# Tuning a minibinder against an Aspergillus jacalin-type lectin domain

The target was a jacalin-type lectin domain-containing protein from Aspergillus.

Target sequence: MAGIQDYAPDGPYGGNGGSAYDARDNEHKIQRIETWEAAWQGQNPVLGAIKFQFDDDTCSGRVGGNDPQIDYYPKTPFVFEDGEKIDSMTVYSGDFINGFKFHTTRNNEFQVGGTDGPNDVQNLGNGEWAGATGRDNIHGADAVVDSMILYFNDKI

Starting binder sequence: NAPLAEGLAAFGRHVELQQEVRAKGVDTERARRLLREIYPIVEKAVAEGEMTVKELAELNRLLDELQEEIRAN

Predicted starting complex, target first:
């Protein structure tokens, strides 16, 4: 039965630079997360880019930077197991999304980027991450993820 | 856009109040409704990179009401 999509949003985190992106799915949860750290010389890494694959095999597309002047360092993708849910999460933010980490009900952990500016995510819904919206820069010296609002599935 | 600069402070306040709701275990129908009413304003402002004076006033009023609900519970 189709109805109004219930999200459990948390945020916004980060700055107001860049332009809008919408990388969420109304009916599906994230199955796989690809991330890239970005770093400038002498600075802690930030979240350079992120891409979601949802449990219907569709993808969000790459959010964040893709500029040849920036070094992007891919992390090993995180893949949720069936029934695996996030039970805690921290988003690190300032003028950009510096990074995030989460822990799961299967005692798995994931971390990307730097740890400055911690914000504990308070509204995890049912623990199923369903994507993000926010702002990003694709090109230029600040080609990274600037901000995020997180969306978690709230249905049981 | 001057209302957006004040809006950034209100975004921070929104996050802090959400954290307080969880920390105190506030789970009232009014608190849930207020969070649902706050969110579309925040989402639109982030998507557009701007905020009207009317939207800012509404956001601040909802945050005041949410804070009252937290203190009452």
């Amino acid at each position: 039965m189709a109805g109004i999509q219930d999200y459990a949003p948390d945020g916004p985190y980060g700055g107001n630079g860049g332009s809008a992106y919408d990388a969420r799915d109304n009916e599906h949860k994230i199955q796989r997360i690809e991330t890239w750290e970005a770093a400038w010389q002498g600075q802690n890494p930030v979240l350079g880019a992120i891409k979601f694959q949802f449990d219907d095999d569709t993808c969000s597309g790459r959010v964040g930077g893709n500029d040849p002047q920036i070094d992007y360092y891919p992390k090993t993708p995180f893949v949720f197991e069936d029934g695996e849910k996030i039970d805690s999460m921290t988003v690190y933010s300032g003028d950009f999304i510096n990074g995030f980490k989460f822990h799961t009900t299967r005692n798995n952990e994931f971390q990307v980027g730097g740890t400055d500016g911690p914000n504990d995510v308070q509204n995890l819904g049912n623990g199923e991450w369903a994507g993000a919206t926010g702002r990003d820069n694709i090109h230029g010296a600040d080609a990274v993820v600037d901000s995020m609002i997180l969306y978690f599935n709230d249905k049981i | 856009n001057a209302p957006l600069a004040e809006g950034l402070a209100a975004f921070g306040r929104h996050v802090e109040l959400q954290q307080e709701v969880r920390a105190k275990g506030v789970d009232t129908e009014r608190a849930r409704r207020l969070l649902r009413e706050i969110y579309p304003i925040v989402e639109k402002a982030v998507a557009e990179g701007e905020m009207t004076v009317k939207e800012l006033a509404e956001l601040n009023r909802l945050l005041d009401e949410l804070q009252e609900e937290i203190r009452a519970n």

All structures here were computed, and the binding outcomes drawn from them are predictions, not measurements.

## 1. G49D

According to the structural model, G49D decreased binding relative to the starting design, which remained the reference, the best design so far. The mutation put an acid in place of a flexible loop glycine. Neither version could be placed reliably on the target, so contacts could not explain the loss.

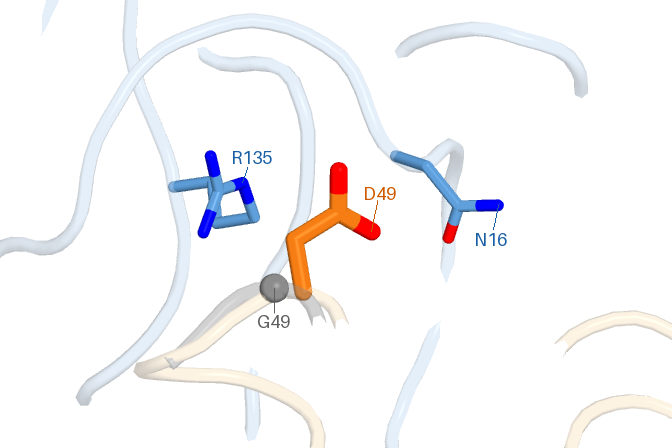
G49D near target N16 and R135, with the old side chain gray, the new one orange and target residues blue. Throughout, dashed lines are the polar contacts of just the one model drawn; the discussion ignores those that don't recur across predictions.

## 2. H14L

With H14L applied, predicted binding was greatly enhanced. The binder now took up a defined position, with L14 in helix 1 grazing the target's loop residues G11 and P12. Such light contact suggested that removing a polar histidine may have mattered as much as adding leucine. This candidate became the reference.

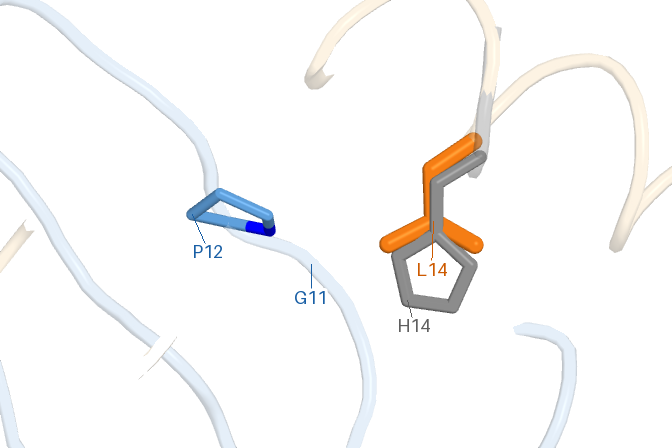
H14L beside target G11 and P12.

## 3. L4Q and V42W

Compared with the reference, the binder carrying L4Q and V42W showed a large loss of predicted affinity. L4 in helix 1 had rested against target N16, and V42 in helix 2 against target P12. The candidate had no dependable binding position. Glutamine's polarity, tryptophan's bulk or both could have been responsible.

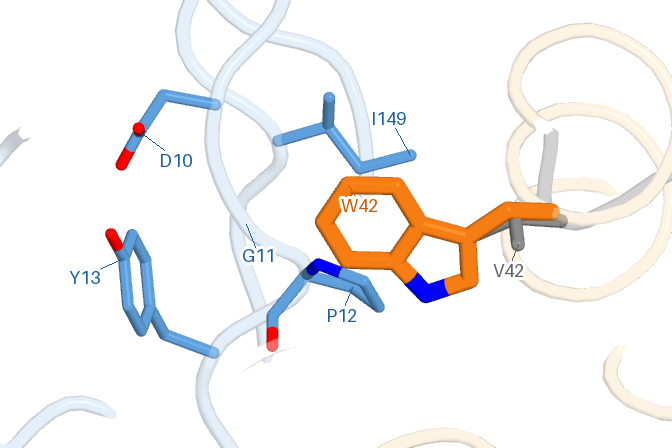
V42W laid onto the reference pose, near target P12, Y13 and I149.

## 4. F11I

When F11I was modeled, the complex was destabilized. Isoleucine kept this helix 1 position against target P12, but binder L4 and L8 lost contact with target N16. Trading a flat ring for a branched side chain may have shifted how the helix sat.

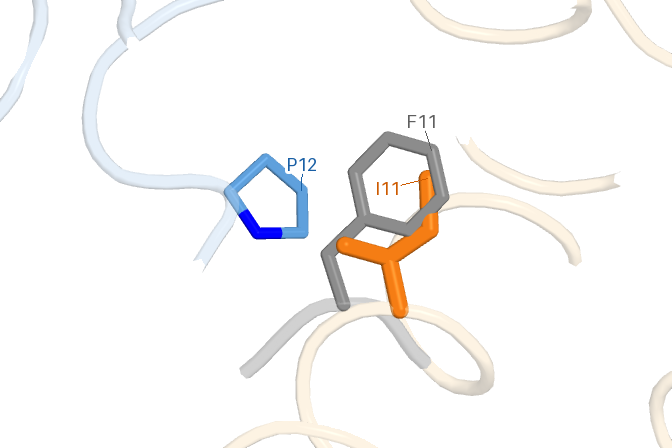
F11I beside target P12.

## 5. E43N

The model indicated that E43N sharply decreased binding. In helix 2, E43 had both hydrogen-bonded to target Y151 and leaned against it. Asparagine kept only the hydrogen bond, suggesting that glutamate's length or charge also mattered.

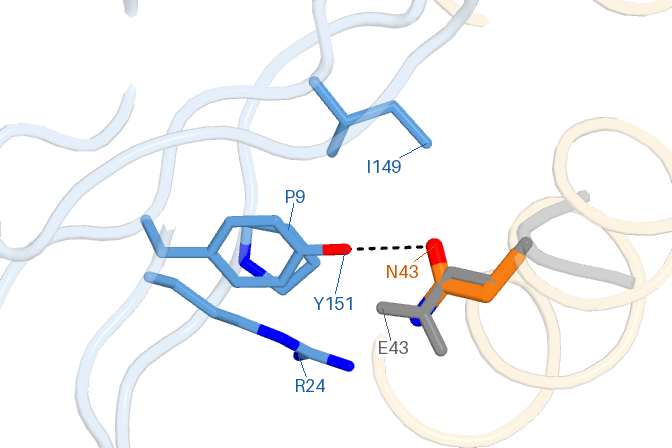
E43N with target P9, R24, I149 and Y151.

## 6. Q18E

With Q18E in place, computed binding was greatly reduced. This helix 1 residue still met target Q122, but now brought a negative charge close to target D10. Since glutamine and glutamate are nearly the same shape, repulsion or the loss of the amide's hydrogen-bond donor was a plausible cause.

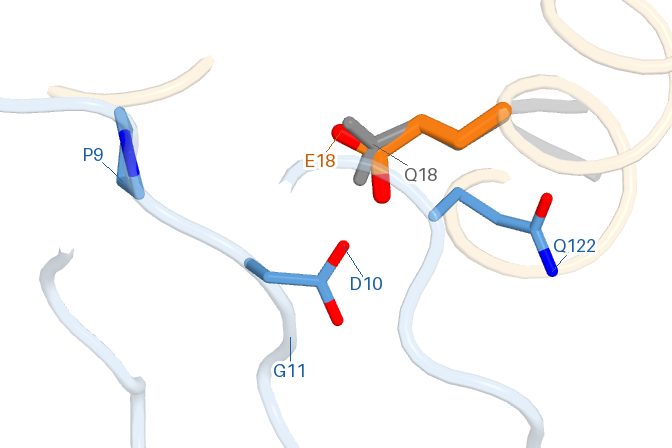
Q18E near target D10 and Q122.

## 7. V46K

Relative to the reference, the V46K binder showed a steep drop in predicted affinity. V46 in helix 2 had nestled among target P12, G134 and I149, with a backbone hydrogen bond to target R135. With lysine, no reliable arrangement emerged. A long, charged side chain probably fitted poorly in this largely nonpolar spot.

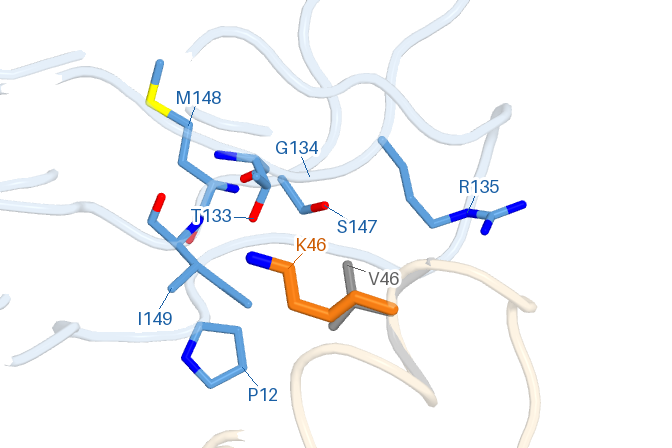
V46K laid onto the reference pose, among target P12, G134, R135 and I149.

## 8. F11D

Modeling F11D strongly destabilized the complex. Phenylalanine had lain against target P12, whereas the aspartate version found no settled position. Aromatic rings pair well with proline, and a small charged group presumably replaced that surface even less well than isoleucine had.

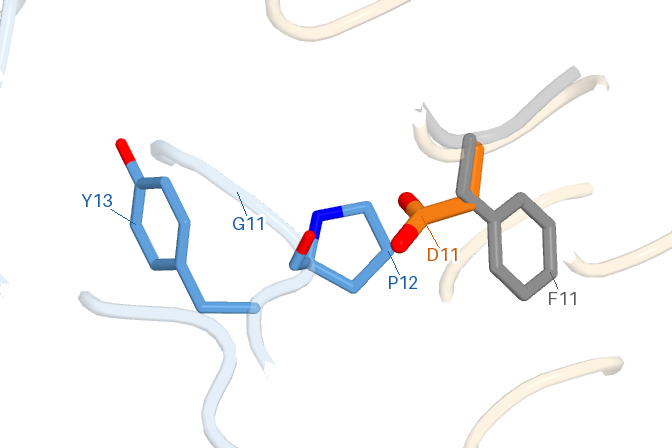
F11D laid onto the reference pose, near target G11, P12 and Y13.

## 9. V46H

According to the model, V46H greatly decreased binding. Histidine preserved the backbone hydrogen bond to target R135 and the contact with I149, but lost target P12 and G134. Binder Y39 gained contact with target I149, evidently without compensating. Like lysine, histidine seemed too large or polar for valine's place.

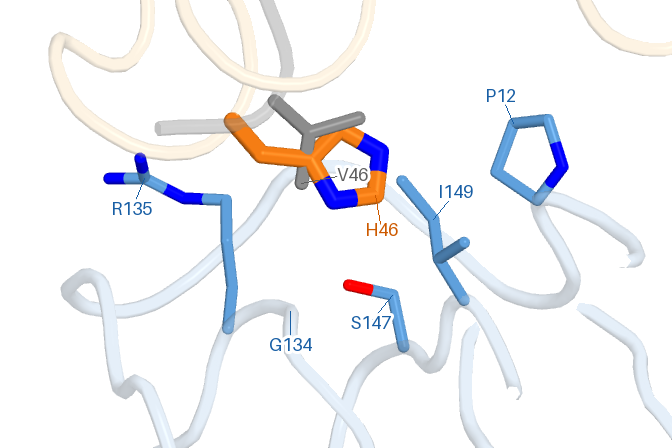
V46H among target P12, G134, R135 and I149.

## 10. Q18G and Y39R

With Q18G and Y39R applied, binding was expected to be much weaker. Q18 had touched target Q122, while Y39 in helix 2 had covered target P9 and G11 and hydrogen-bonded to the latter's backbone. The candidate could not be positioned with confidence. Glycine can loosen a helix and arginine removed an aromatic ring, but their effects could not be separated.

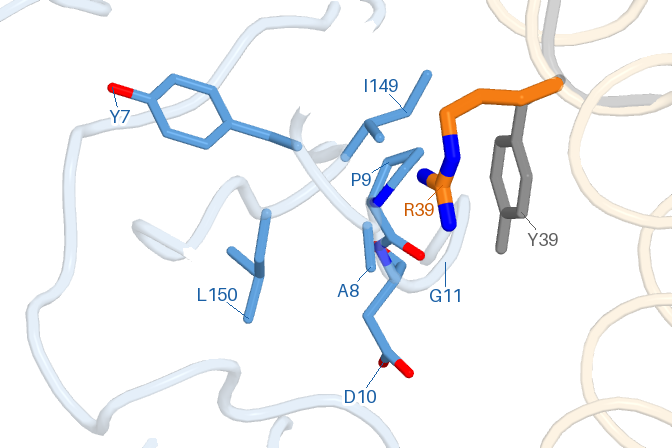
Y39R laid onto the reference pose, near target P9, D10 and G11.

## 11. Y39W

In comparison to the reference, the Y39W binder showed a large gain in predicted affinity. Tryptophan gave up tyrosine's hydrogen bond but spread beyond target P9 and G11 to D10, P12 and I149. The broader ring's coverage probably outweighed the lost bond. Y39W joined H14L in the new reference.

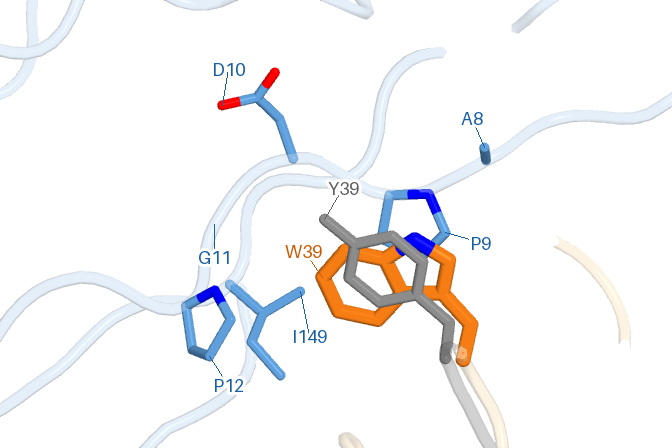
Y39W with target P9, D10, G11, P12 and I149.

## 12. E43F

When E43F was modeled, the complex became less stable. In the new reference, E43 formed a salt bridge with target R24 alongside its hydrogen bond and contact with Y151. Phenylalanine lay against target P9, I149 and Y151, and binder L8 picked up target G15. The added contact apparently fell short of replacing the polar interactions.

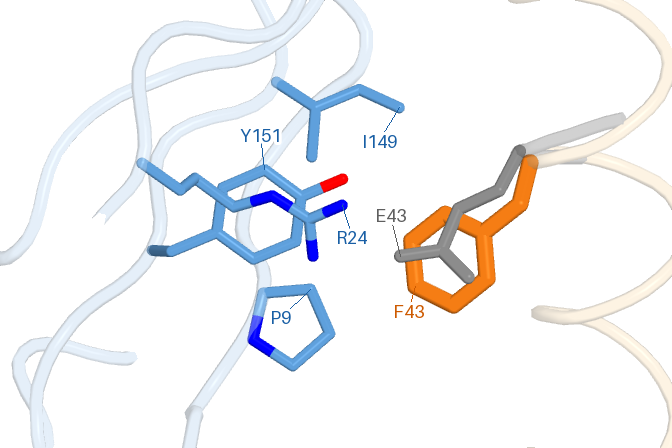
E43F with target P9, R24, I149 and Y151.

## 13. Q18H

In the structural model, Q18H sharply decreased binding. Glutamine had only brushed target P9, D10, Q122 and N123, whereas histidine settled against N123 and hydrogen-bonded to it. Those seemingly favorable contacts did not explain the loss.

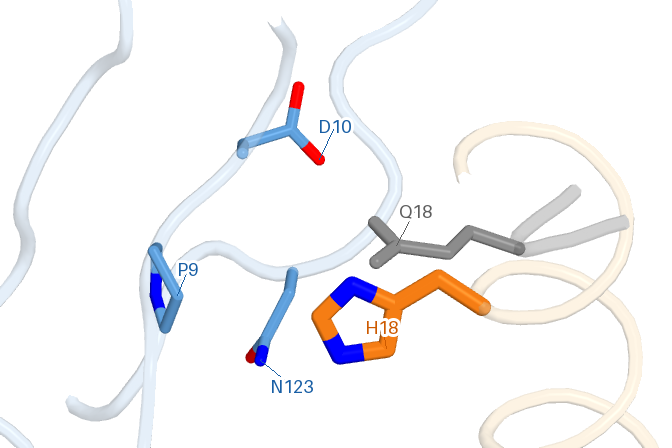
Q18H near target P9, D10 and N123.

## 14. E48D

With E48D applied, predicted binding was roughly maintained. Both acids made only glancing contact from helix 2 with target R135, so shortening the side chain probably cost little. The reference kept E48.

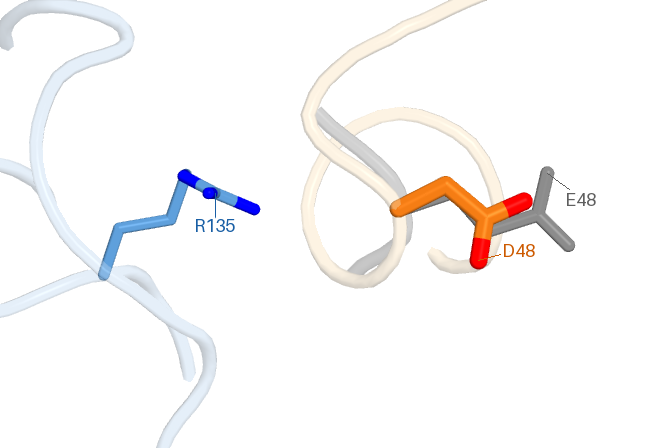
E48D beside target R135.

## 15. Q18R

Against the reference, the Q18R binder showed a large loss of computed affinity. In place of glutamine's light contacts, arginine formed a salt bridge with target D10, hydrogen-bonded to the target's P9 backbone and rested on its Q122. Again the contacts did not account for the result, although accommodating a longer side chain may have carried a cost.

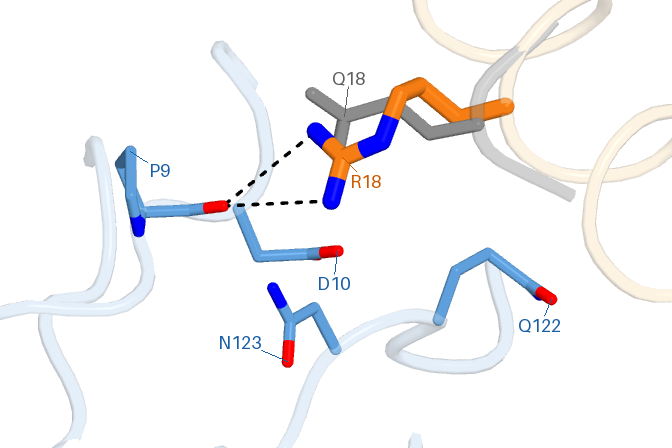
Q18R near target P9, D10, Q122 and N123.

## 16. E43S

Modeling E43S left the complex far less stable. Serine merely skimmed target I149 and Y151, losing both the salt bridge to target R24 and the hydrogen bond to Y151. It was probably too short to supply either glutamate's polar interactions or phenylalanine's partly compensating surface.

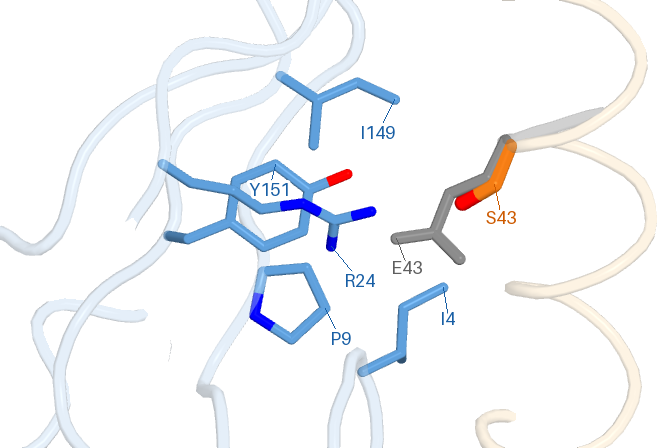
E43S with target R24, I149 and Y151.

## 17. G7M and R22A

According to the model, G7M and R22A together increased binding. In helix 1, G7 had made no consistent contact, while methionine lightly touched target N16. Alanine kept the contact with target Q122 that arginine had made. Replacing glycine may have steadied the helix, but neither mutation was tested alone. Both entered the reference.

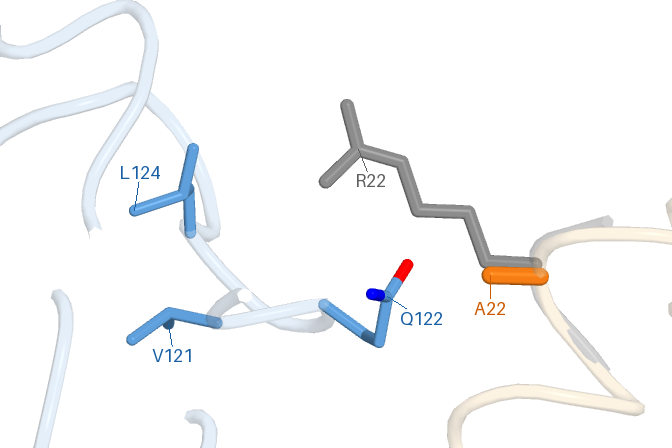
R22A near target V121, Q122 and L124.

## 18. Q18T

With Q18T in place, predicted binding was greatly reduced. In the latest reference, Q18 hydrogen-bonded to the backbone of target P9, whereas threonine held no lasting contact. The shorter, branched side chain probably lacked the reach, and it is also less suited to a helix.

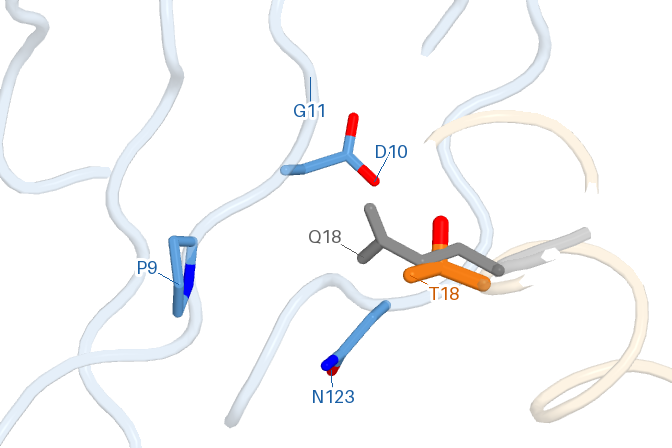
Q18T near target P9, D10, G11 and N123.

## What this target wants from a binder

The best design was candidate 17, which carried G7M, H14L, R22A and Y39W and was predicted to bind far better than the start, with a confidently modeled interface.

Final binder sequence: NAPLAEMLAAFGRLVELQQEVAAKGVDTERARRLLREIWPIVEKAVAEGEMTVKELAELNRLLDELQEEIRAN

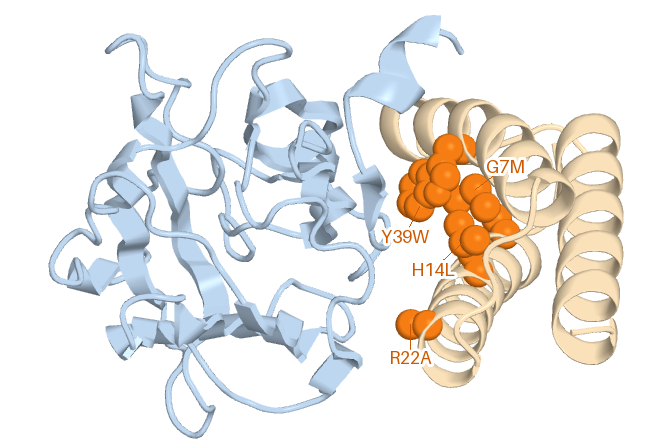
The final complex, with the target pale blue, the binder pale orange and side chains that differ from the start as orange spheres.

The predictions favored nonpolar coverage of the target's P9 to P12 stretch and nearby I149. On the binder, that meant a broad tryptophan at 39, an aromatic ring at 11, leucine over histidine at 14 and a compact valine at 46. Binder L4, V15 and V42 added further contact, though none was varied alone.

Among the binder's polar positions, the predictions favored glutamate at 43, reaching target R24 and Y151, and neutral glutamine at 18, reaching the target's P9 backbone. Hydrogen bonds involving backbone atoms also linked binder Q19 to target D120, V46 and A47 to target R135, and G49 to target N16.

The models disfavored an acid at binder position 11 or 49, larger polar residues at 46, shorter or uncharged residues at 43, and every replacement tried at 18, even those that made new hydrogen bonds or a salt bridge.